Shaping a minibinder against an AraC/XylS-type protein from Weeksellaceae

Let's begin with the surface the binder covers: a proline-rich loop, a helix bearing several glutamates, and a second helical patch lined with tyrosines and amide side chains. It belongs to our target, an HTH araC/xylS-type domain-containing protein from Weeksellaceae.

Here is the target: MSSDIFSLQKSETHQKNIRCIRRKLKTNPPIAPVQTLEILPPANPIPDKKIYDEILQKLETFEAELGFTEKGITLKKLSEKLDTNSKYLSQVINEKKNISFSKYIAELRINYITQLMYNDKKILNLTVESLAEKCGIPSRQNFSDLFLEINGIRPTDFIKNEKKNKNITNV

And here is the starting binder, 63 residues long: DSFNLTEWWYAGRRILVRMRNAIRELEKTLGEEGVAALRATWEELFARHYAEYARLQAELDAQ

In silico complex, binder last:
């Protein structure tokens, strides 16, 4: 009796989290129309509007080219690739995205692999280690932790539920 | 080979980003009014790519 109640509550939580992921993928794809030219600069000491907009443009290109799947990205390495100051890059990310650099990269990587897992049945057959590598996270444990933090469900549980929902029987 | 919706999305996104960057460079010379039609075309192309992604994703959900 109590074991069945815990199982139903856990399954209901997993289904809620999966519905949330699907909603994010449908209503907020990897790129949306942006009003970057209409955004006023914050009052804090940040780069002037021209530099701010140039960094945003470079970040948009970085995201579109899947640059975040490269292993070993640091704030310093990315700022060098984008030909900009690492302090400015960090400030733009914090102001525009309201998150740290490390969280910005993690969310890009997790959202990308989640989109792949949702859109492509064959991706669900990869090991968790292979999924981690595919999005640029070298550690299986770090990948699982970030996936849980961002999606509210572990990768293994997401895979099981997506296979069940799509009638894939290779579990 | 096999179709991958996510790869298709990013391929179109790269094209759209490159177009937006080119329009921004032209704006430096032509001004905001000089690129207004190009910007409007870009917004329409982006909206169509977004809408097609959503349509194809819904089609995958129905399978």
């Amino acid at each position: 009796m109590s074991s069945d109640i815990f199982s139903l509550q856990k399954s209901e939580t997993h289904q809620k989290n999966i519905r949330c992921i699907r909603r994010k993928l449908k209503t907020n794809p990897p790129i949306a129309p942006v009003q970057t030219l209409e955004i006023l600069p914050p009052a804090n000491p940040i780069p002037d509007k021209k530099i701010y907009d140039e960094i945003l443009q470079k970040l948009e290109t970085f995201e579109a080219e899947l640059g975040f799947t490269e292993k070993g990205i640091t704030l310093k390495k990315l700022s060098e690739k984008l030909d900009t100051n690492s302090k400015y890059l960090s400030q733009v990310i914090n102001e525009k995205k309201n998150i740290s650099f490390s969280k910005y990269i993690a969310e890009l990587r997790i959202n990308y692999i989640t989109q792949l897992m949702y859109n492509d049945k064959k991706i669900l057959n990869l090991t968790v280690e292979s999924l981690a590598e595919k999005c640029g996270i070298p550690s299986r444990q770090n990948f699982s932790d970030l996936f849980l933090e961002i999606n509210g469900i572990r990768p293994t549980d997401f895979i099981k539920n997506e296979k069940k929902n799509k009638n894939i029987t290779n579990v | 080979d096999s179709f991958n919706l996510t790869e298709w999305w990013y391929a179109g996104r790269r094209i759209l980003v490159r177009m937006r960057n080119a329009i921004r460079e032209l704006e430096k010379t032509l001004g905001e009014e000089g690129v207004a039609a190009l910007r409007a075309t870009w917004e329409e192309l982006f909206a169509r790519h977004y809408a097609e992604y959503a349509r194809l994703q819904a089609e995958l959900d129905a399978q």

Every structure and every effect on binding that I describe is computed, not measured.

The binder starts with its first helix lying across target Glu60, Thr61 and Ala64. Its second helix runs from the target's loop, around Ile31, to target Tyr118 and Asn119. Both chains have a Gln57, so I'll say which I mean. Each design makes one or more swaps in the best design so far.

1. For the binder carrying R13W, N21T and Y53M, predicted association is strongly disfavored relative to the start. Originally, binder Arg13 forms a salt bridge with target Glu63, Asn21 hydrogen-bonds to target Gln57 and Thr61, and Tyr53 to target Gln115 and Asn119. The variant cannot be placed reliably. Losing those polar links may be responsible, but we can't blame any single swap.

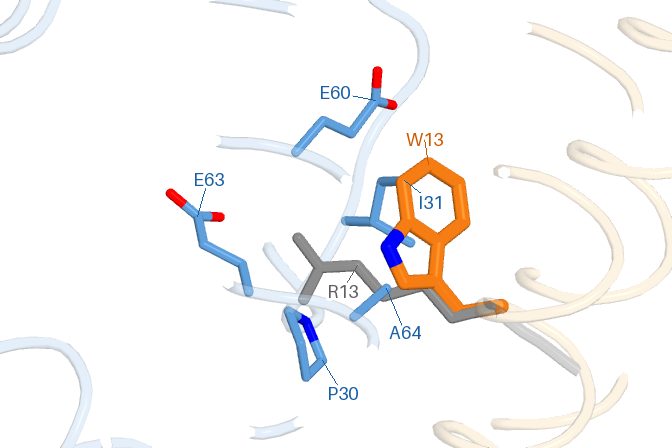
R13W laid onto the earlier pose near target Pro30 and Glu63, with the old side chain gray, the new one orange and target residues blue. Dashes in these pictures mark polar contacts in a single prediction; the text goes by what most predictions agree on, which may be fewer bonds.

2. Q57R: modelled binding holds steady versus the start. Binder Gln57 rests against target Tyr118 and hydrogen-bonds to Asn119. Arginine does both, and also reaches target Lys26 and the Tyr118 backbone. However, binder Asp61 loses its hydrogen bond to that tyrosine, so gains and losses may cancel.

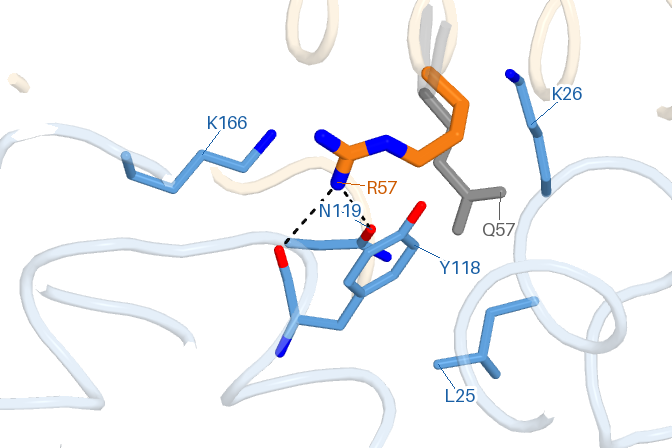
Q57R beside target Lys26, Tyr118 and Asn119.

3. In the R14F variant, recognition of the target is predicted to be poorer. Phenylalanine lies against target Ala64 and Glu65, as arginine does, but its ring cannot donate arginine's hydrogen bond to the Ala64 backbone. Binder Asn21 also lets go of target Gln57. Packing alone seems an inadequate substitute.

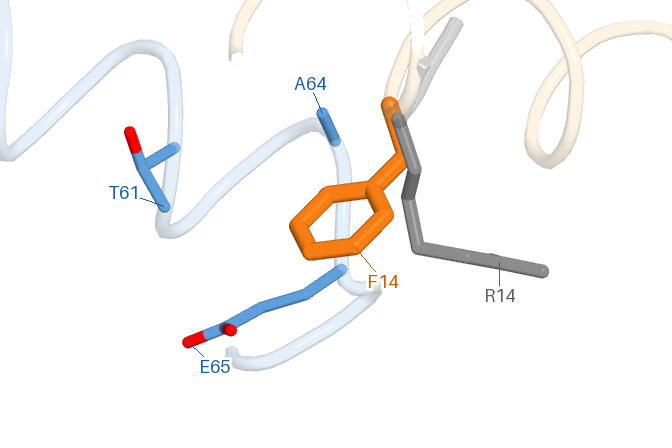
R14F with target Thr61, Ala64 and Glu65.

4. We compare Q57L with the start, and the computed outcome is flat. Leucine gives up the hydrogen bond to target Asn119 and settles against Leu25, Lys26 and Tyr118. In this pose, nonpolar contact apparently makes up for the polar link.

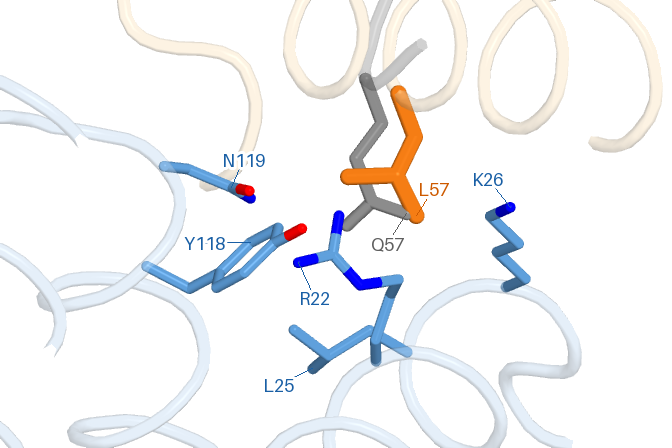
Q57L among target Leu25, Lys26, Tyr118 and Asn119.

5. With Y10F, association is expected to be strongly disfavored relative to the start. Binder Tyr10, on the first helix, nestles against target Ala64, Leu66 and Tyr112. Removing just its hydroxyl leaves no dependable pose, something those packing contacts don't explain. We still hold the starting design.

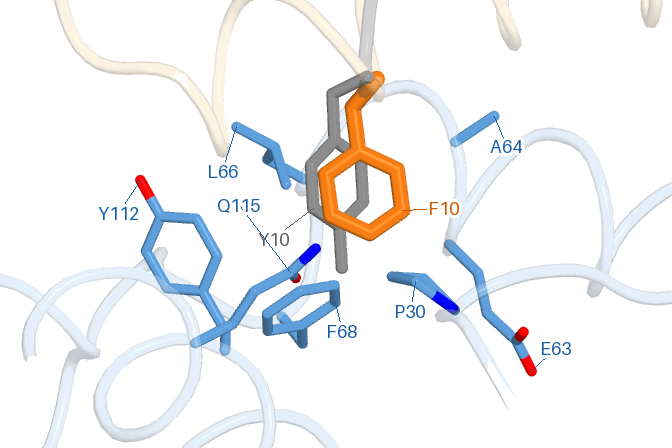
Y10F laid onto the earlier pose, near target Ala64, Leu66 and Tyr112.

6. N4R, R20H and F46L together: predicted binding improves over the start. Binder position 4 loses its hydrogen bond to target Asp120, position 20 its salt bridge to target Glu60, and position 46 its packing against target Ile31, Ala32 and Pro33. The binder shifts, bringing its Tyr10 against target Ile31. These mostly lost contacts don't explain the gain, and no swap is isolated. We carry all three forward.

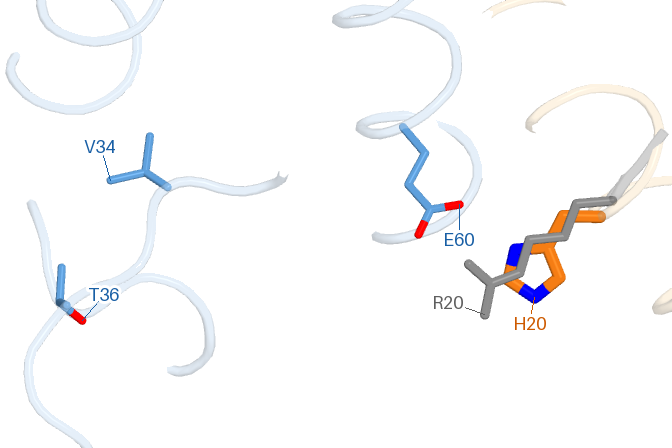
R20H near target Val34, Thr36 and Glu60.

7. In the R24H variant, modelled recognition is intact, about level with design 6. Binder Arg24, on the first helix, leans on target Gln57. Histidine keeps that contact and adds a hydrogen bond, to no evident benefit, so arginine stays.

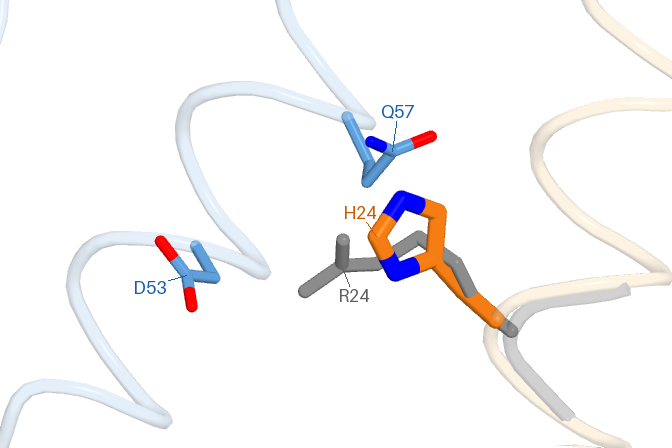
R24H with target Asp53 and Gln57.

8. Now Q57R is set against design 6, and the computed result is flat. Arginine keeps glutamine's contacts and adds a hydrogen bond to the backbone of target Tyr118. Meanwhile, binder Leu60 leaves target Asn119, and binder Asp61 loses its bond to Tyr118. Again it looks like an even trade.

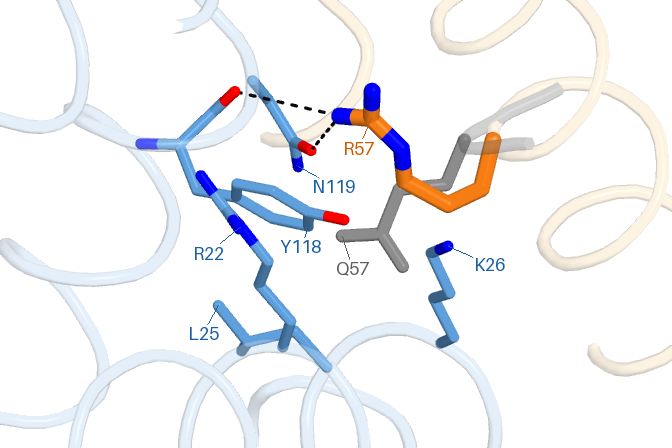
Q57R near target Leu25, Lys26, Tyr118 and Asn119.

9. For the binder carrying Y10F, predicted association is heavily disfavored relative to design 6. Here the tyrosine sits against target Ile31, Leu66 and Tyr112, while the phenylalanine version has no trustworthy placement. Seeing this in two backgrounds suggests that the hydroxyl itself matters.

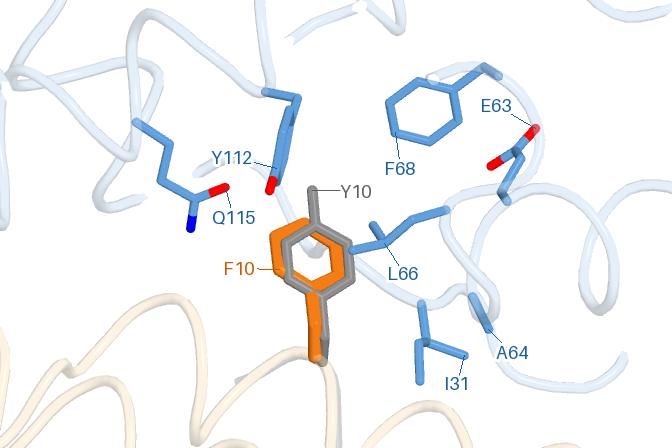
Y10F among target Ile31, Leu66, Tyr112 and Gln115.

10. H20R: binding is predicted to improve over design 6. Histidine only grazes target Glu60. The longer, positively charged arginine restores the salt bridge, hydrogen-bonds to the backbone of target Ala32, and lies along Pro33 and Val34. The pose shifts, with binder Trp9 meeting target Asn28, Leu16 meeting target Ile31, and Arg13 bonding to the target's Pro29 backbone. Arginine probably helps by gripping helix and loop at once. This becomes the best design so far, retaining N4R and F46L.

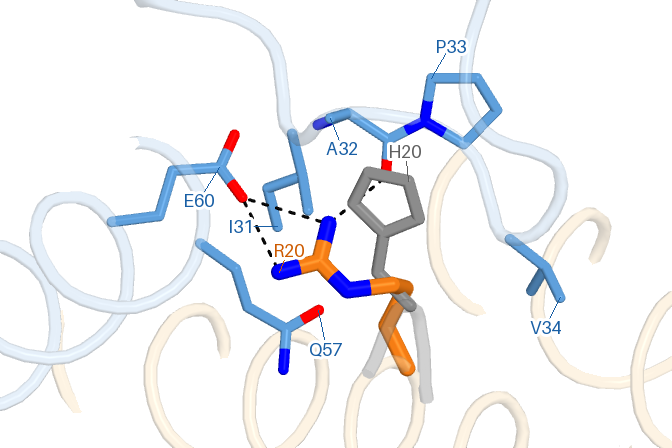
H20R with target Ala32, Pro33, Val34 and Glu60.

11. In the Q57N variant, predicted recognition is poorer than in design 10. By now, binder Gln57 only brushes target Leu25, Lys26, Asn28 and Asn119. Asparagine, one methylene shorter, rests against Lys26. The contacts offer no clear reason for the decline.

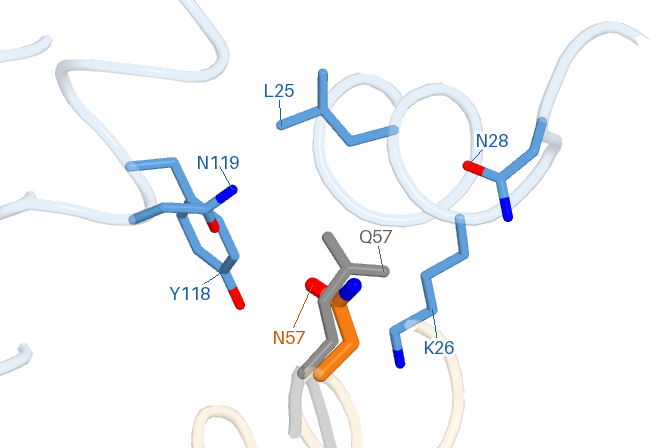
Q57N beside target Leu25, Lys26, Asn28 and Asn119.

12. We weigh R4Y, Q57L and D61F against design 10, and the computed outcome is strongly negative. Binder positions 4 and 57 make little contact before or after. Binder Asp61, though, has a salt bridge to target Lys26 and a hydrogen bond to Tyr118, which phenylalanine replaces with packing against those residues and Arg22. That is a plausible cost, although the three swaps aren't separated.

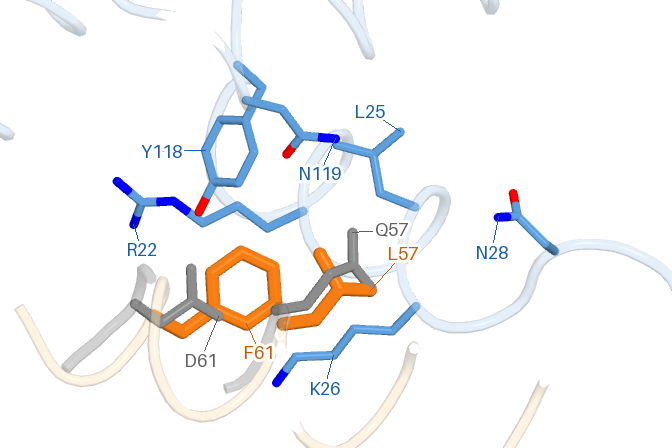
D61F and Q57L near target Arg22, Lys26 and Tyr118.

13. With V17Y, modelled association is strongly disfavored relative to the best design so far. Binder Val17 fits between target Ile31 on the loop and Glu60, Thr61 and Ala64 on the helix. Tyrosine exchanges Ile31 and Thr61 for Pro33, the pose moves, and binder Trp9, Arg13 and Leu16 lose loop contacts. The ring is probably too large for this space.

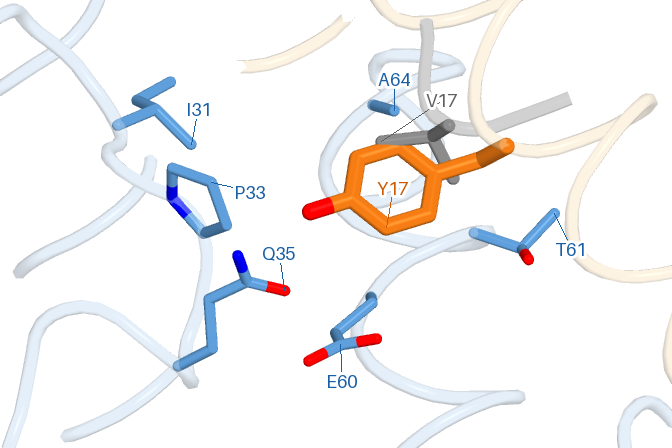
V17Y among target Ile31, Pro33, Glu60, Thr61 and Ala64.

14. Q57R, this time in design 10: predicted binding deteriorates. Arginine turns glutamine's glancing contacts into packing against target Tyr118 and a hydrogen bond to Asn119. But the binder moves, its Trp9 and Arg13 lose loop contacts, and its Tyr10 loses a hydrogen bond to target Gln115. A previously neutral swap seems to conflict with the newer pose.

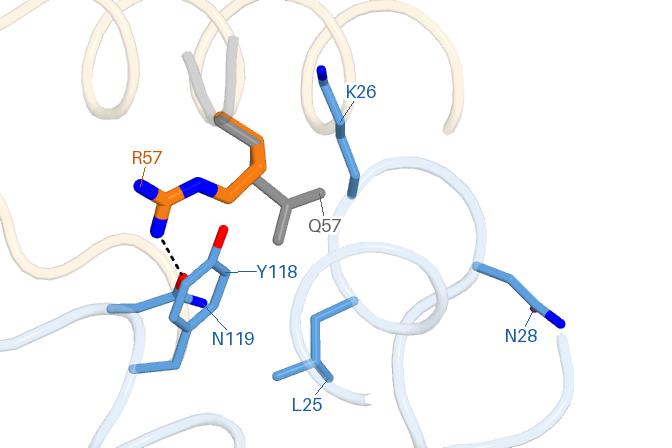
Q57R with target Asn28, Tyr118 and Asn119.

15. In the W42Y variant, recognition is expected to be poorer than in design 10. Binder Trp42, on the second helix, covers target Ile31, Pro33 and Val34. The smaller tyrosine merely skims target Glu60, and the binder repositions. The broad indole ring likely suits this nonpolar stretch of loop better.

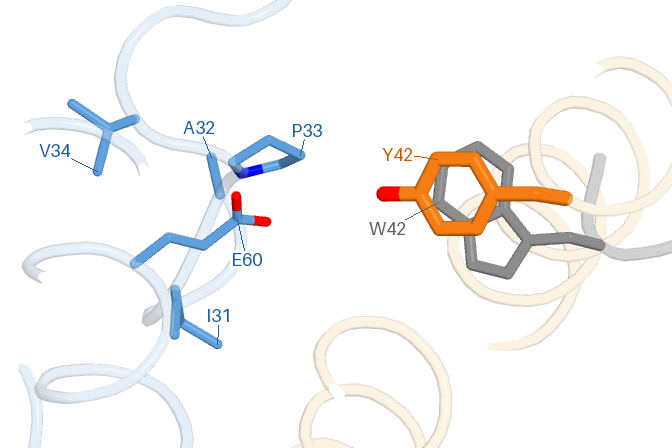
W42Y near target Ile31, Pro33, Val34 and Glu60.

16. Comparing R18L with the best design so far gives a flat computed outcome. Binder Arg18 forms a salt bridge with target Glu65, whereas leucine hardly reaches Glu65 or Thr61. This charge pair appears dispensable, perhaps because water competes for both partners. With nothing gained, we keep arginine.

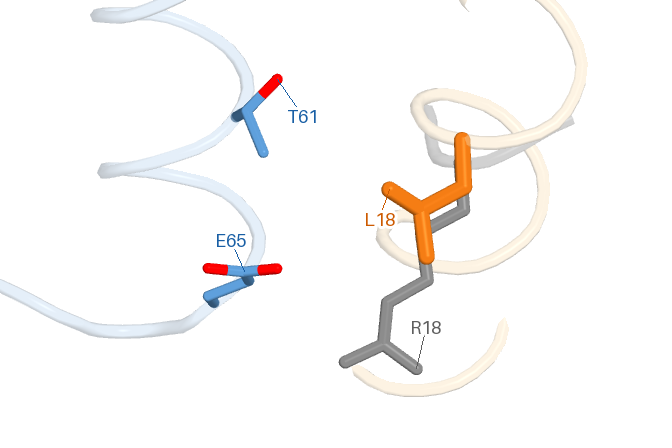
R18L beside target Thr61 and Glu65.

17. For the binder carrying A47R, predicted association is on par with design 10. Neither alanine nor arginine makes lasting contact with the target from this second-helix position, which probably explains the indifference. Alanine stays.

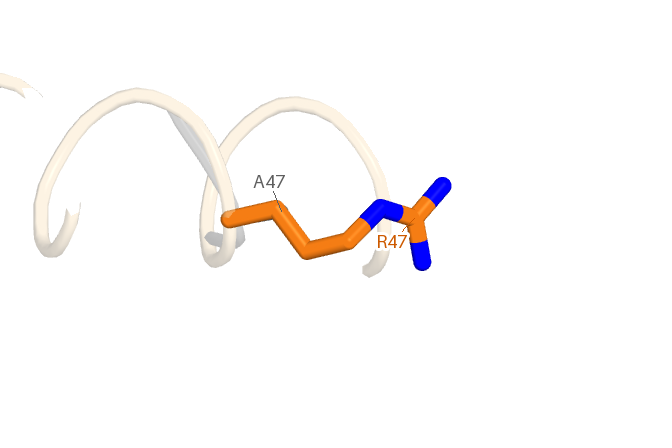
A47R, with no target residue close enough to be drawn.

18. L46S: modelled binding deteriorates versus design 10. In that design's pose, binder Leu46 touches target Ile31, and the small, polar serine gives up that contact. The binder shifts, losing the loop contacts of its Trp9 and Arg13 and the bond from its Tyr10 to target Gln115. Leucine's moderate nonpolar bulk may help seat the loop.

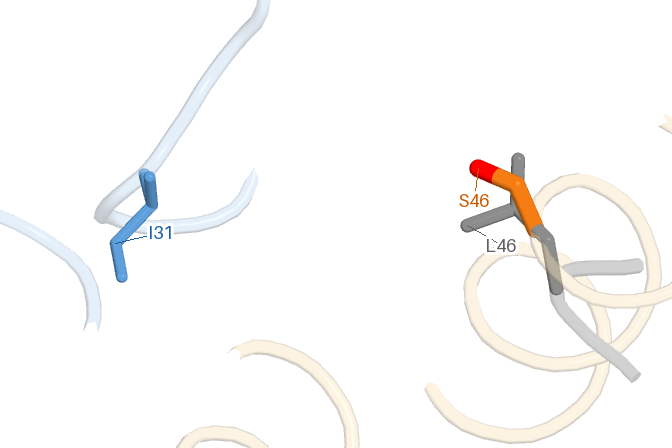
L46S next to target Ile31.

The best design overall is design 10: DSFRLTEWWYAGRRILVRMRNAIRELEKTLGEEGVAALRATWEELLARHYAEYARLQAELDAQ

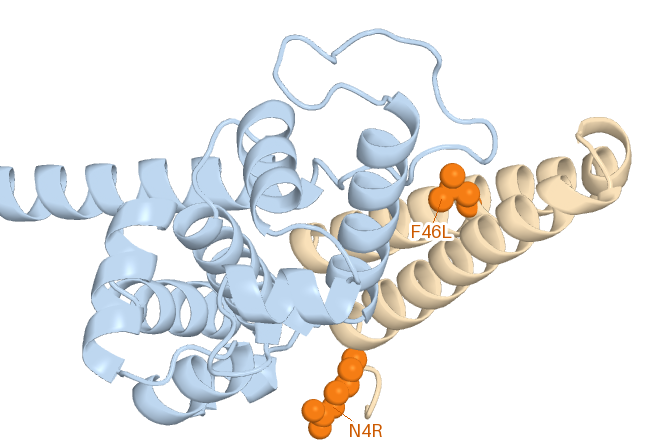
The final complex, with the target pale blue, the binder pale orange and the side chains changed by N4R and F46L as orange spheres.

Its interface is confidently modelled, and it is predicted to bind far better than the start. Since position 20 returns to arginine, the only net swaps are N4R and F46L, and we can't divide the credit between them.

So what does this target want? The predictions favor a binder that holds the proline-rich loop and the acidic helix together. On the binder's first helix, that means tyrosine at 10, with its hydroxyl available to target Gln115, a compact valine at 17, and arginine at 20 spanning target Glu60 and the loop. Arginine is also preferred to phenylalanine at 14, at least in the starting pose.

On the second helix, they favor a broad tryptophan at 42 and a nonpolar leucine at 46, both against target Ile31. The polar contacts of binder Arg13, Asn21, Tyr53 and Asp61 look worth keeping, though that evidence comes only from combined swaps. Binder positions 18, 24 and 47 tolerate the swaps tried, while position 57 prefers glutamine in the final pose.

The predictions argue against removing the hydroxyl at 10, crowding 17, or shrinking the final side chains at 20, 42 and 46. They also caution against adding a local contact if it costs the binder its hold on the loop.